# Substitutions in an antibody Fv against a type-2 ice-structuring protein

The target is the type-2 ice-structuring protein of Hemitripterus americanus.

Target sequence: QRAPPNCPAGWQPLGDRCIYYETTAMTWALAETNCMKLGGHLASIHSQEEHSFIQTLNAGVVWIGGSACLQAGAWTWSDGTPMNFRSWCSTKPDDVLAACCMQMTAAADQCWDDLPCPASHKSVCAMTF

Starting Fv, with heavy (HC) and light (LC) chains each numbered sequentially: VH: QVQLQESGPGLVKPSETLSLTCTVSGFPIIKYEWHWVRQAPGKGLEWLGVIYGRGTTIYNTPFTSRLTISVDTSKNQFSLKLSSVTAADTAVYYCAREYRQSFDHWGQGTLVTVSS VL: EIVLTQSPDFQSVTPKEKVTITCRASQSVNKKLHWYQQKPDQSPKLLIKHASTLVSGIPSRFSGSGSGTDFTLTINSLEAEDAATYYCQQSIMFPLTFGQGTKLEIK

This is the structural model for those sequences.
């Protein structure tokens, strides 16, 4: 069994990744650029366990790494990992043209919603070692 | 009224390609996620894969090398091709619509027998 | 891959009695678990979505409960027409998976 990675100060370990809660609100594109400058991407989520861990870092609306801006209806993670887990709110995504960026909502389960990318929100970054 | 109807040959020889079409009426195919599910005689339900109305596909792992799902939005149809079939592929094949993360409409199913 | 294990595989039941079918997931599926009824030679029919939401047109004797890994389908007063095979299905993670099925027969 591999030891968890040593994460930089302010980052939390999750499996083979480090997770960072960015409390500065910004657009999705700026949030992704910010995560990249920090050495990662907006977070991808691949299990209920990972989802629940990220919930412990925040209690509100946060940008995560999903987008469908390149092709409507084709959701991908910005870090290039496969979109094999989904925790959309029951009516989402609704594929509205202007809402191609993904957030965790303020709902108790923090299910996912598609929102306009220029909206300003806090975010979660992830990096893999 | 959403209706789904499978069509295609009921008998396929081993090593050949199984080909089925699901015709969708009552809803535009481009807006939803469309699935193939099969059921071998006397067995449970097995998910094969999904196609989004705009063409993105996800396949169940054992089928990734043999399965192709495609969509024709002009005909409001989606299709399944399963290559190199064996007797183990004998099953009733269902098409289904996913709406809000559950399968709310199913075709009536079509039996495909793989036999020499 | 998430494995769904139903219990029991088979049950012979008397009309008017309460029937309970369970579904256990190998990892959490939150509330993304759905129940289907399949009568002989028919397509599956959605009964319960999202663990506990009764689908319009389904009799109120059917109910669902659970979250996470343990789920229950209940038929509170069995009718003869409820003889069928019942499947749970998770929609949280690809590949999508079904339980192995529970067959109910009428005594």

Every structure and binding outcome here is a computed prediction, and nothing has been measured.

## Design 1: LC N30G

LC N30G is predicted to weaken binding. In CDR-L1, the asparagine grazes target Q48 and D109, while glycine keeps only a faint contact with Q48. Elsewhere, HC R100 gains a hydrogen bond to the target T91 backbone, so the contacts don't readily explain the decline. The starting Fv remains the parent sequence.

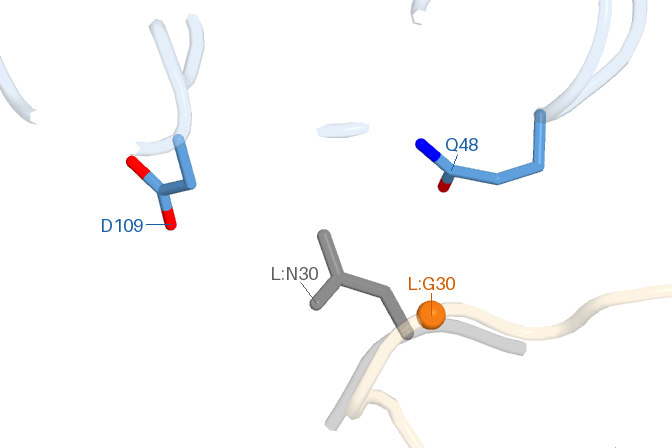
LC N30G near target Q48 and D109, with the old side chain gray, the new residue orange and target residues blue. In every panel, a dashed line is a polar contact in that particular model; only those that persist from model to model count as bonds in the text.

## Design 2: HC R54G

Checked in silico, HC R54G looks like a slight upgrade. The CDR-H2 arginine rests against target A72, whereas glycine hydrogen-bonds to target Q71 through its backbone. An unfavorable pairing of negative charges, HC E33 with target D95, also disappears, though so does the bond from HC Q101 to the target W88 backbone. Shedding the bulky side chain may let the loop settle more comfortably. The substitution is kept.

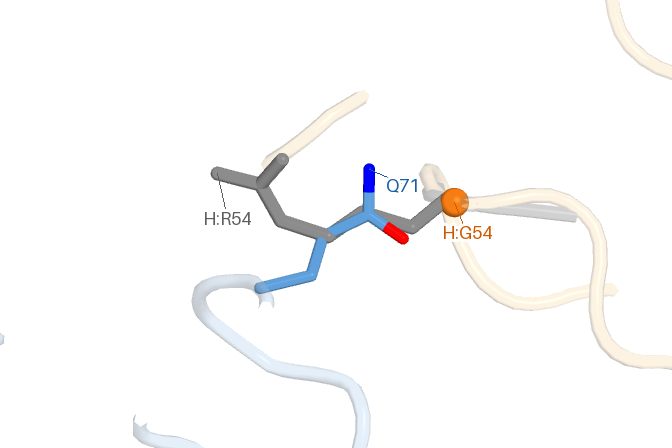
HC R54G beside target Q71, with the old binder overlaid on the new pose.

## Design 3: HC S102H, LC K32N and LC F94M

With HC S102H, LC K32N and LC F94M, modelled binding is stronger than that of the parent sequence. LC M94 in CDR-L3 does what phenylalanine does, pairing backbones with target N84 and packing against target N84 and R86. LC N32 gives up lysine's hydrogen bond to the target W88 backbone, and HC position 102 has no lasting contact either way.

The gains lie elsewhere: HC Y32 meets target D95, HC Y52 bonds to the target M83 backbone, and HC R100 leans on target K92. No single substitution can take the credit, and all three carry forward.

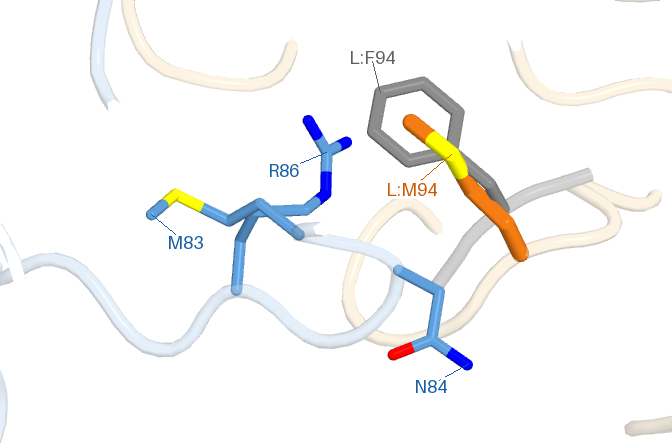
LC F94M with target M83, N84 and R86.

## Design 4: HC R100A

With HC R100A, predicted binding goes down sharply. This CDR-H3 arginine hydrogen-bonds to the backbone of target T91 and P93, packs against target T91 and K92, and forms a salt bridge with target D94. Alanine only brushes that loop, presumably for want of reach, charge and side-chain donors. A new salt bridge from HC K31 to target D95 doesn't compensate, and arginine stays.

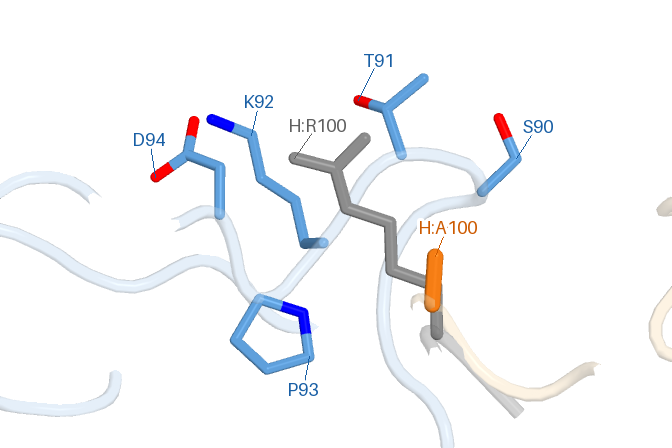
HC R100A against target S90 through D94.

## Design 5: HC Y99K and LC N30G

The predicted interface with HC Y99K and LC N30G is about as good as that of the parent sequence. Neither residue at HC position 99 holds onto the target. LC G30 loses the hydrogen bond that asparagine now makes to target Q48, while HC E33 gains a salt bridge with target R86 and HC Q101 bonds to the target S87 backbone. These changes may cancel out. The pair is not adopted.

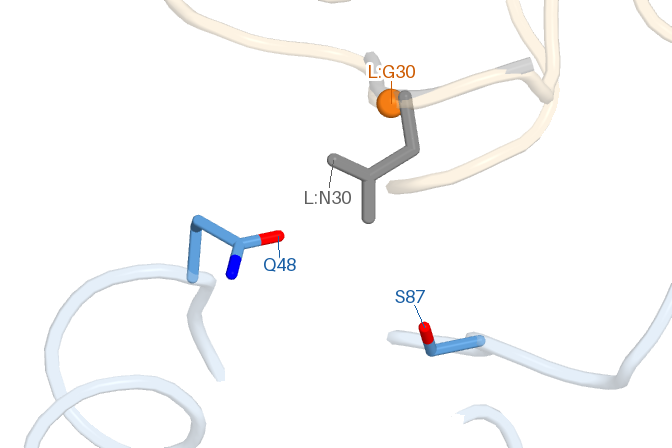
LC N30G with target Q48 and S87.

## Design 6: HC R100Y

HC R100Y is worth a look, because it is predicted to impair binding severely. Tyrosine still lies against target T91 and K92, but loses arginine's hydrogen bonds to the backbone and its salt bridge with target D94. Neighboring HC Q101 also loses its bonds to target R86 and W88. Packing alone seems insufficient here, and the parent sequence stands.

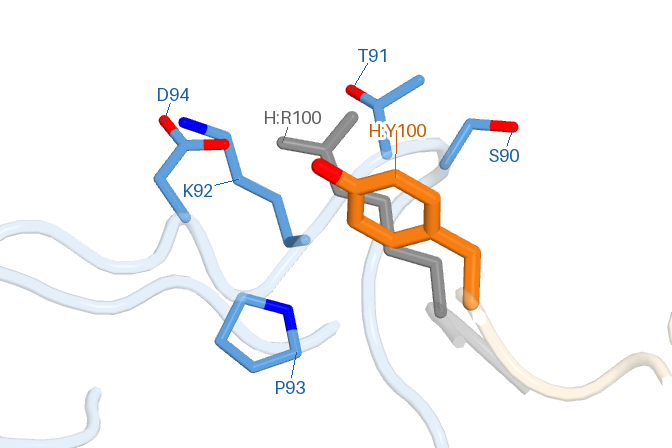
HC R100Y beside target S90 through D94.

## Design 7: HC T56I and LC N30G

Together, HC T56I and LC N30G are predicted to strengthen binding. In CDR-H2, threonine has no stable contact, whereas the larger, more hydrophobic isoleucine just reaches target T76. HC Y32 gains packing against target G73, and LC G30 again gives up the bond to target Q48. The new contact at HC position 56 is light, so the benefit may come through the seating of nearby loops. Both substitutions join the parent sequence.

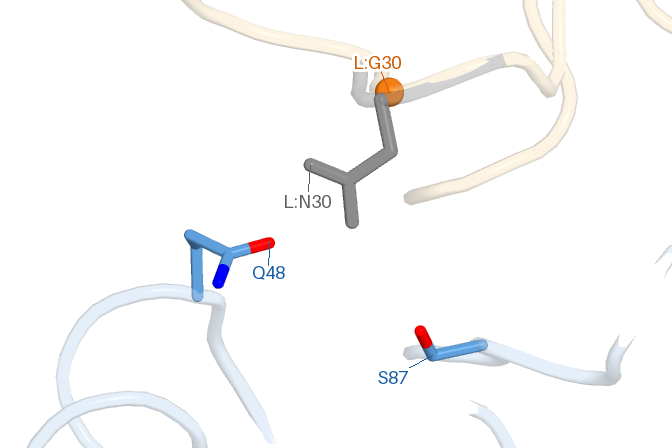
LC N30G alongside target Q48 and S87.

## Design 8: HC I30Y and LC M94H

In silico, HC I30Y with LC M94H looks like a downgrade. Both positions keep their partners: target Q71 for HC Y30 in CDR-H1, and target N84 and R86 for LC H94. HC Y32 loses its packing against target G73, but HC E33 gains a salt bridge with target R86. The contacts don't clearly explain the result or single out either substitution. Both are dropped.

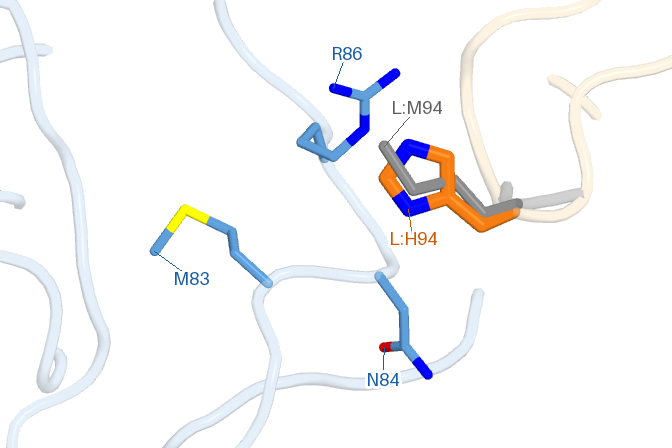
LC M94H with target M83, N84 and R86.

## Design 9: HC I56S and LC G30N

For the variant with HC I56S and LC G30N, computed binding is weaker than that of the parent sequence. LC N30 recovers its hydrogen bond to target Q48. However, the small, polar HC S56 no longer reaches target T76, HC Y32 loses its backbone bond and packing with target G73, and HC Y52 stops packing against target M83. Those losses apparently outweigh the recovered bond, and neither substitution is kept.

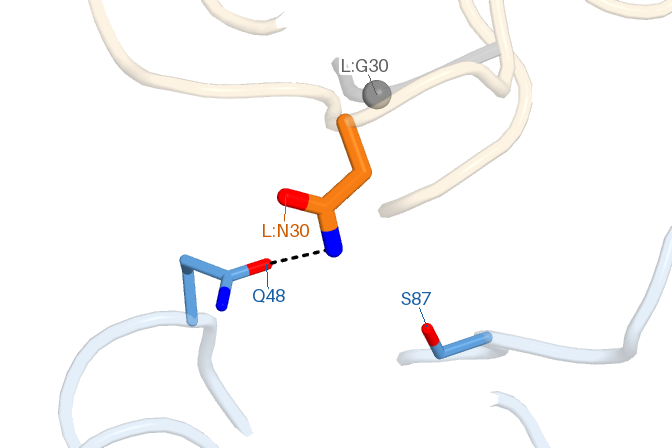
LC G30N near target Q48 and S87.

## Design 10: HC E98Q, HC Q101S and LC H50K

With HC E98Q, HC Q101S and LC H50K, expected binding falls steeply. In the parent sequence, HC E98 forms a salt bridge with target R86, HC Q101 packs against target R86 and W88 and bonds to their backbone, and LC H50 in CDR-L2 does likewise with target S90.

The variant cannot be placed reliably on the target, so its contacts are unknown. Neutralizing the acid, shortening the glutamine or swapping the ring for a charged chain could each contribute. All three are discarded.

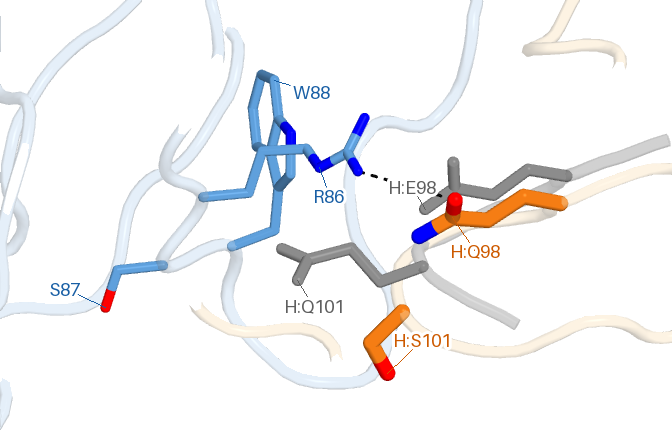
HC Q101S and HC E98Q with target R86, S87 and W88.

## Design 11: HC I56T

The modelled interface with HC I56T is worse than that of the parent sequence. Threonine loses the light touch on target T76, along with the packing of HC Y32 against target G73 and HC Y52 against target M83. LC H50 also loses its bond to target S90. This reversion leaves LC G30 in place, so it isolates a benefit from isoleucine, perhaps in supporting the surrounding contacts. HC I56 stays.

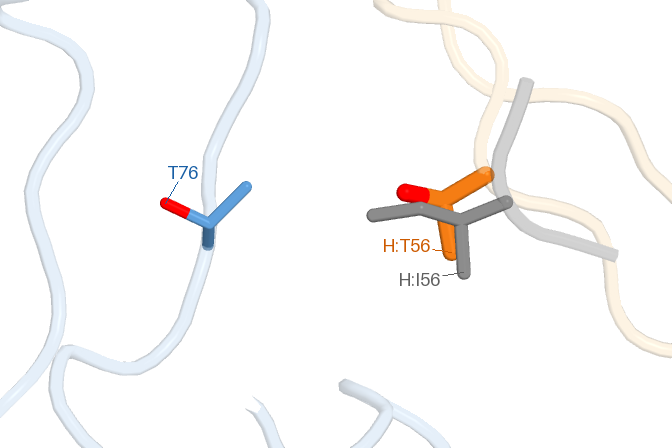
HC I56T beside target T76.

## Design 12: HC H102Y

HC H102Y is worth a look, because it hardly moves predicted binding. Neither ring at this CDR-H3 position engages the target consistently, which probably explains the tolerance. LC H50 loses its bond to the target S90 backbone at little apparent cost. The parent sequence keeps histidine.

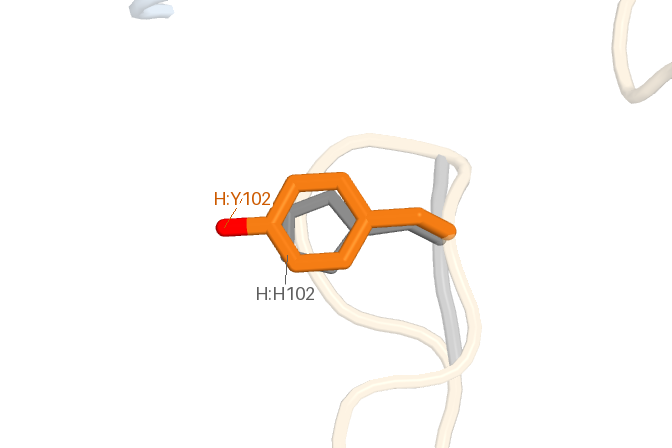
HC H102Y, with no target residue near enough to draw.

## Design 13: HC R100K and LC M94D

HC R100K with LC M94D is predicted to weaken binding greatly. No trustworthy pose emerges, so there are no new contacts to compare. Lysine keeps the charge but lacks the branched guanidinium that suits target T91, P93 and D94. Aspartate puts a short, charged group where methionine packs against target N84 and R86. Either or both could be responsible, and neither is retained.

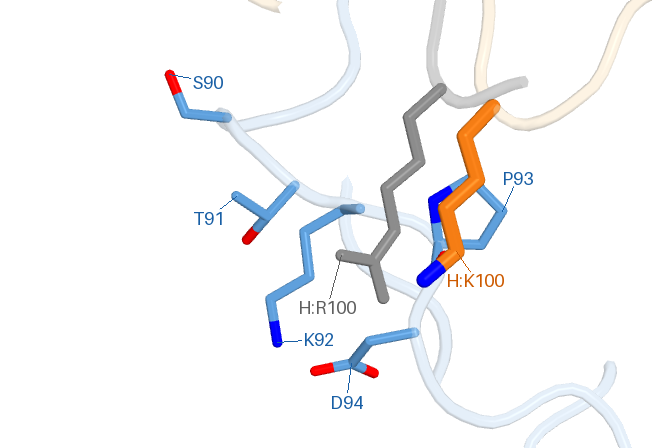
HC R100K with target S90 through D94.

## Design 14: HC R100W

Checked in silico, HC R100W looks like a major downgrade. Tryptophan preserves the packing against target T91 and K92 and the bond to the T91 backbone, but loses the bond to target P93 and the salt bridge with target D94. Contacts from HC Y32 to target G73 also vanish. Even a large ring with a donor seems a poor stand-in for arginine, which stays.

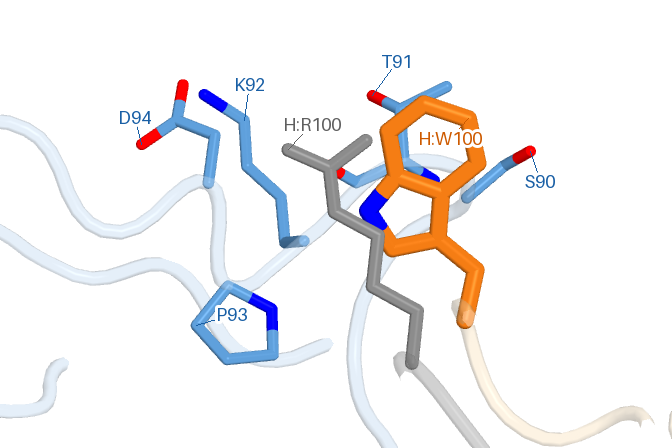
HC R100W against target S90 through D94.

## Design 15: LC M93F

For LC M93F, predicted binding is far weaker than that of the parent sequence. This CDR-L3 methionine nestles against target S47 and F85. A rigid ring may not fit where the flexible chain does, but the variant's placement is too uncertain to confirm that. Methionine is retained.

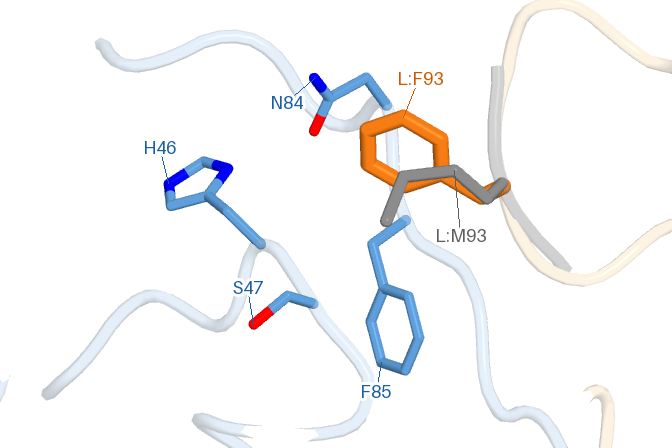
LC M93F with target H46, S47, N84 and F85.

## What this target wants from a binder

The best overall is design 7, predicted to bind far better than the starting Fv and modelled with a confident interface. It carries HC R54G, T56I and S102H, plus LC N30G, K32N and F94M.

Final sequence: VH: QVQLQESGPGLVKPSETLSLTCTVSGFPIIKYEWHWVRQAPGKGLEWLGVIYGGGITIYNTPFTSRLTISVDTSKNQFSLKLSSVTAADTAVYYCAREYRQHFDHWGQGTLVTVSS VL: EIVLTQSPDFQSVTPKEKVTITCRASQSVGKNLHWYQQKPDQSPKLLIKHASTLVSGIPSRFSGSGSGTDFTLTINSLEAEDAATYYCQQSIMMPLTFGQGTKLEIK

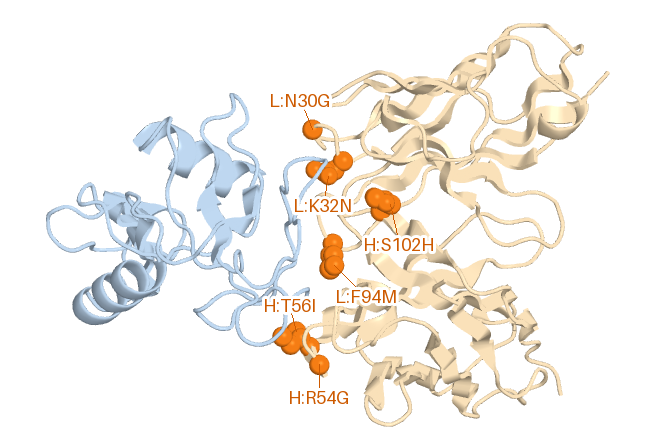
The final complex, with the target pale blue, the binder pale orange and side chains that differ from the start as orange spheres.

The predictions most clearly favor arginine at HC position 100, where it combines hydrogen bonds to the target backbone with a salt bridge to target D94. They also favor keeping acidic HC E98, polar HC Q101 and LC H50 around target R86, W88 and S90, although these are only tested together.

In CDR-L3, the backbones of LC S91, I92 and M94 bond to target R86 or N84, and flexible methionines suit LC positions 93 and 94. In CDR-H2, glycine is slightly preferred to arginine at HC position 54. Hydrophobic HC I56 is preferred to threonine, possibly because it supports HC Y32 and Y52 against target G73 and M83.

The predictions argue against alanine or aromatic rings at HC position 100, phenylalanine at LC position 93 and small polar residues at HC position 56. HC position 102 looks tolerant, while LC G30 shows no benefit of its own despite being carried forward.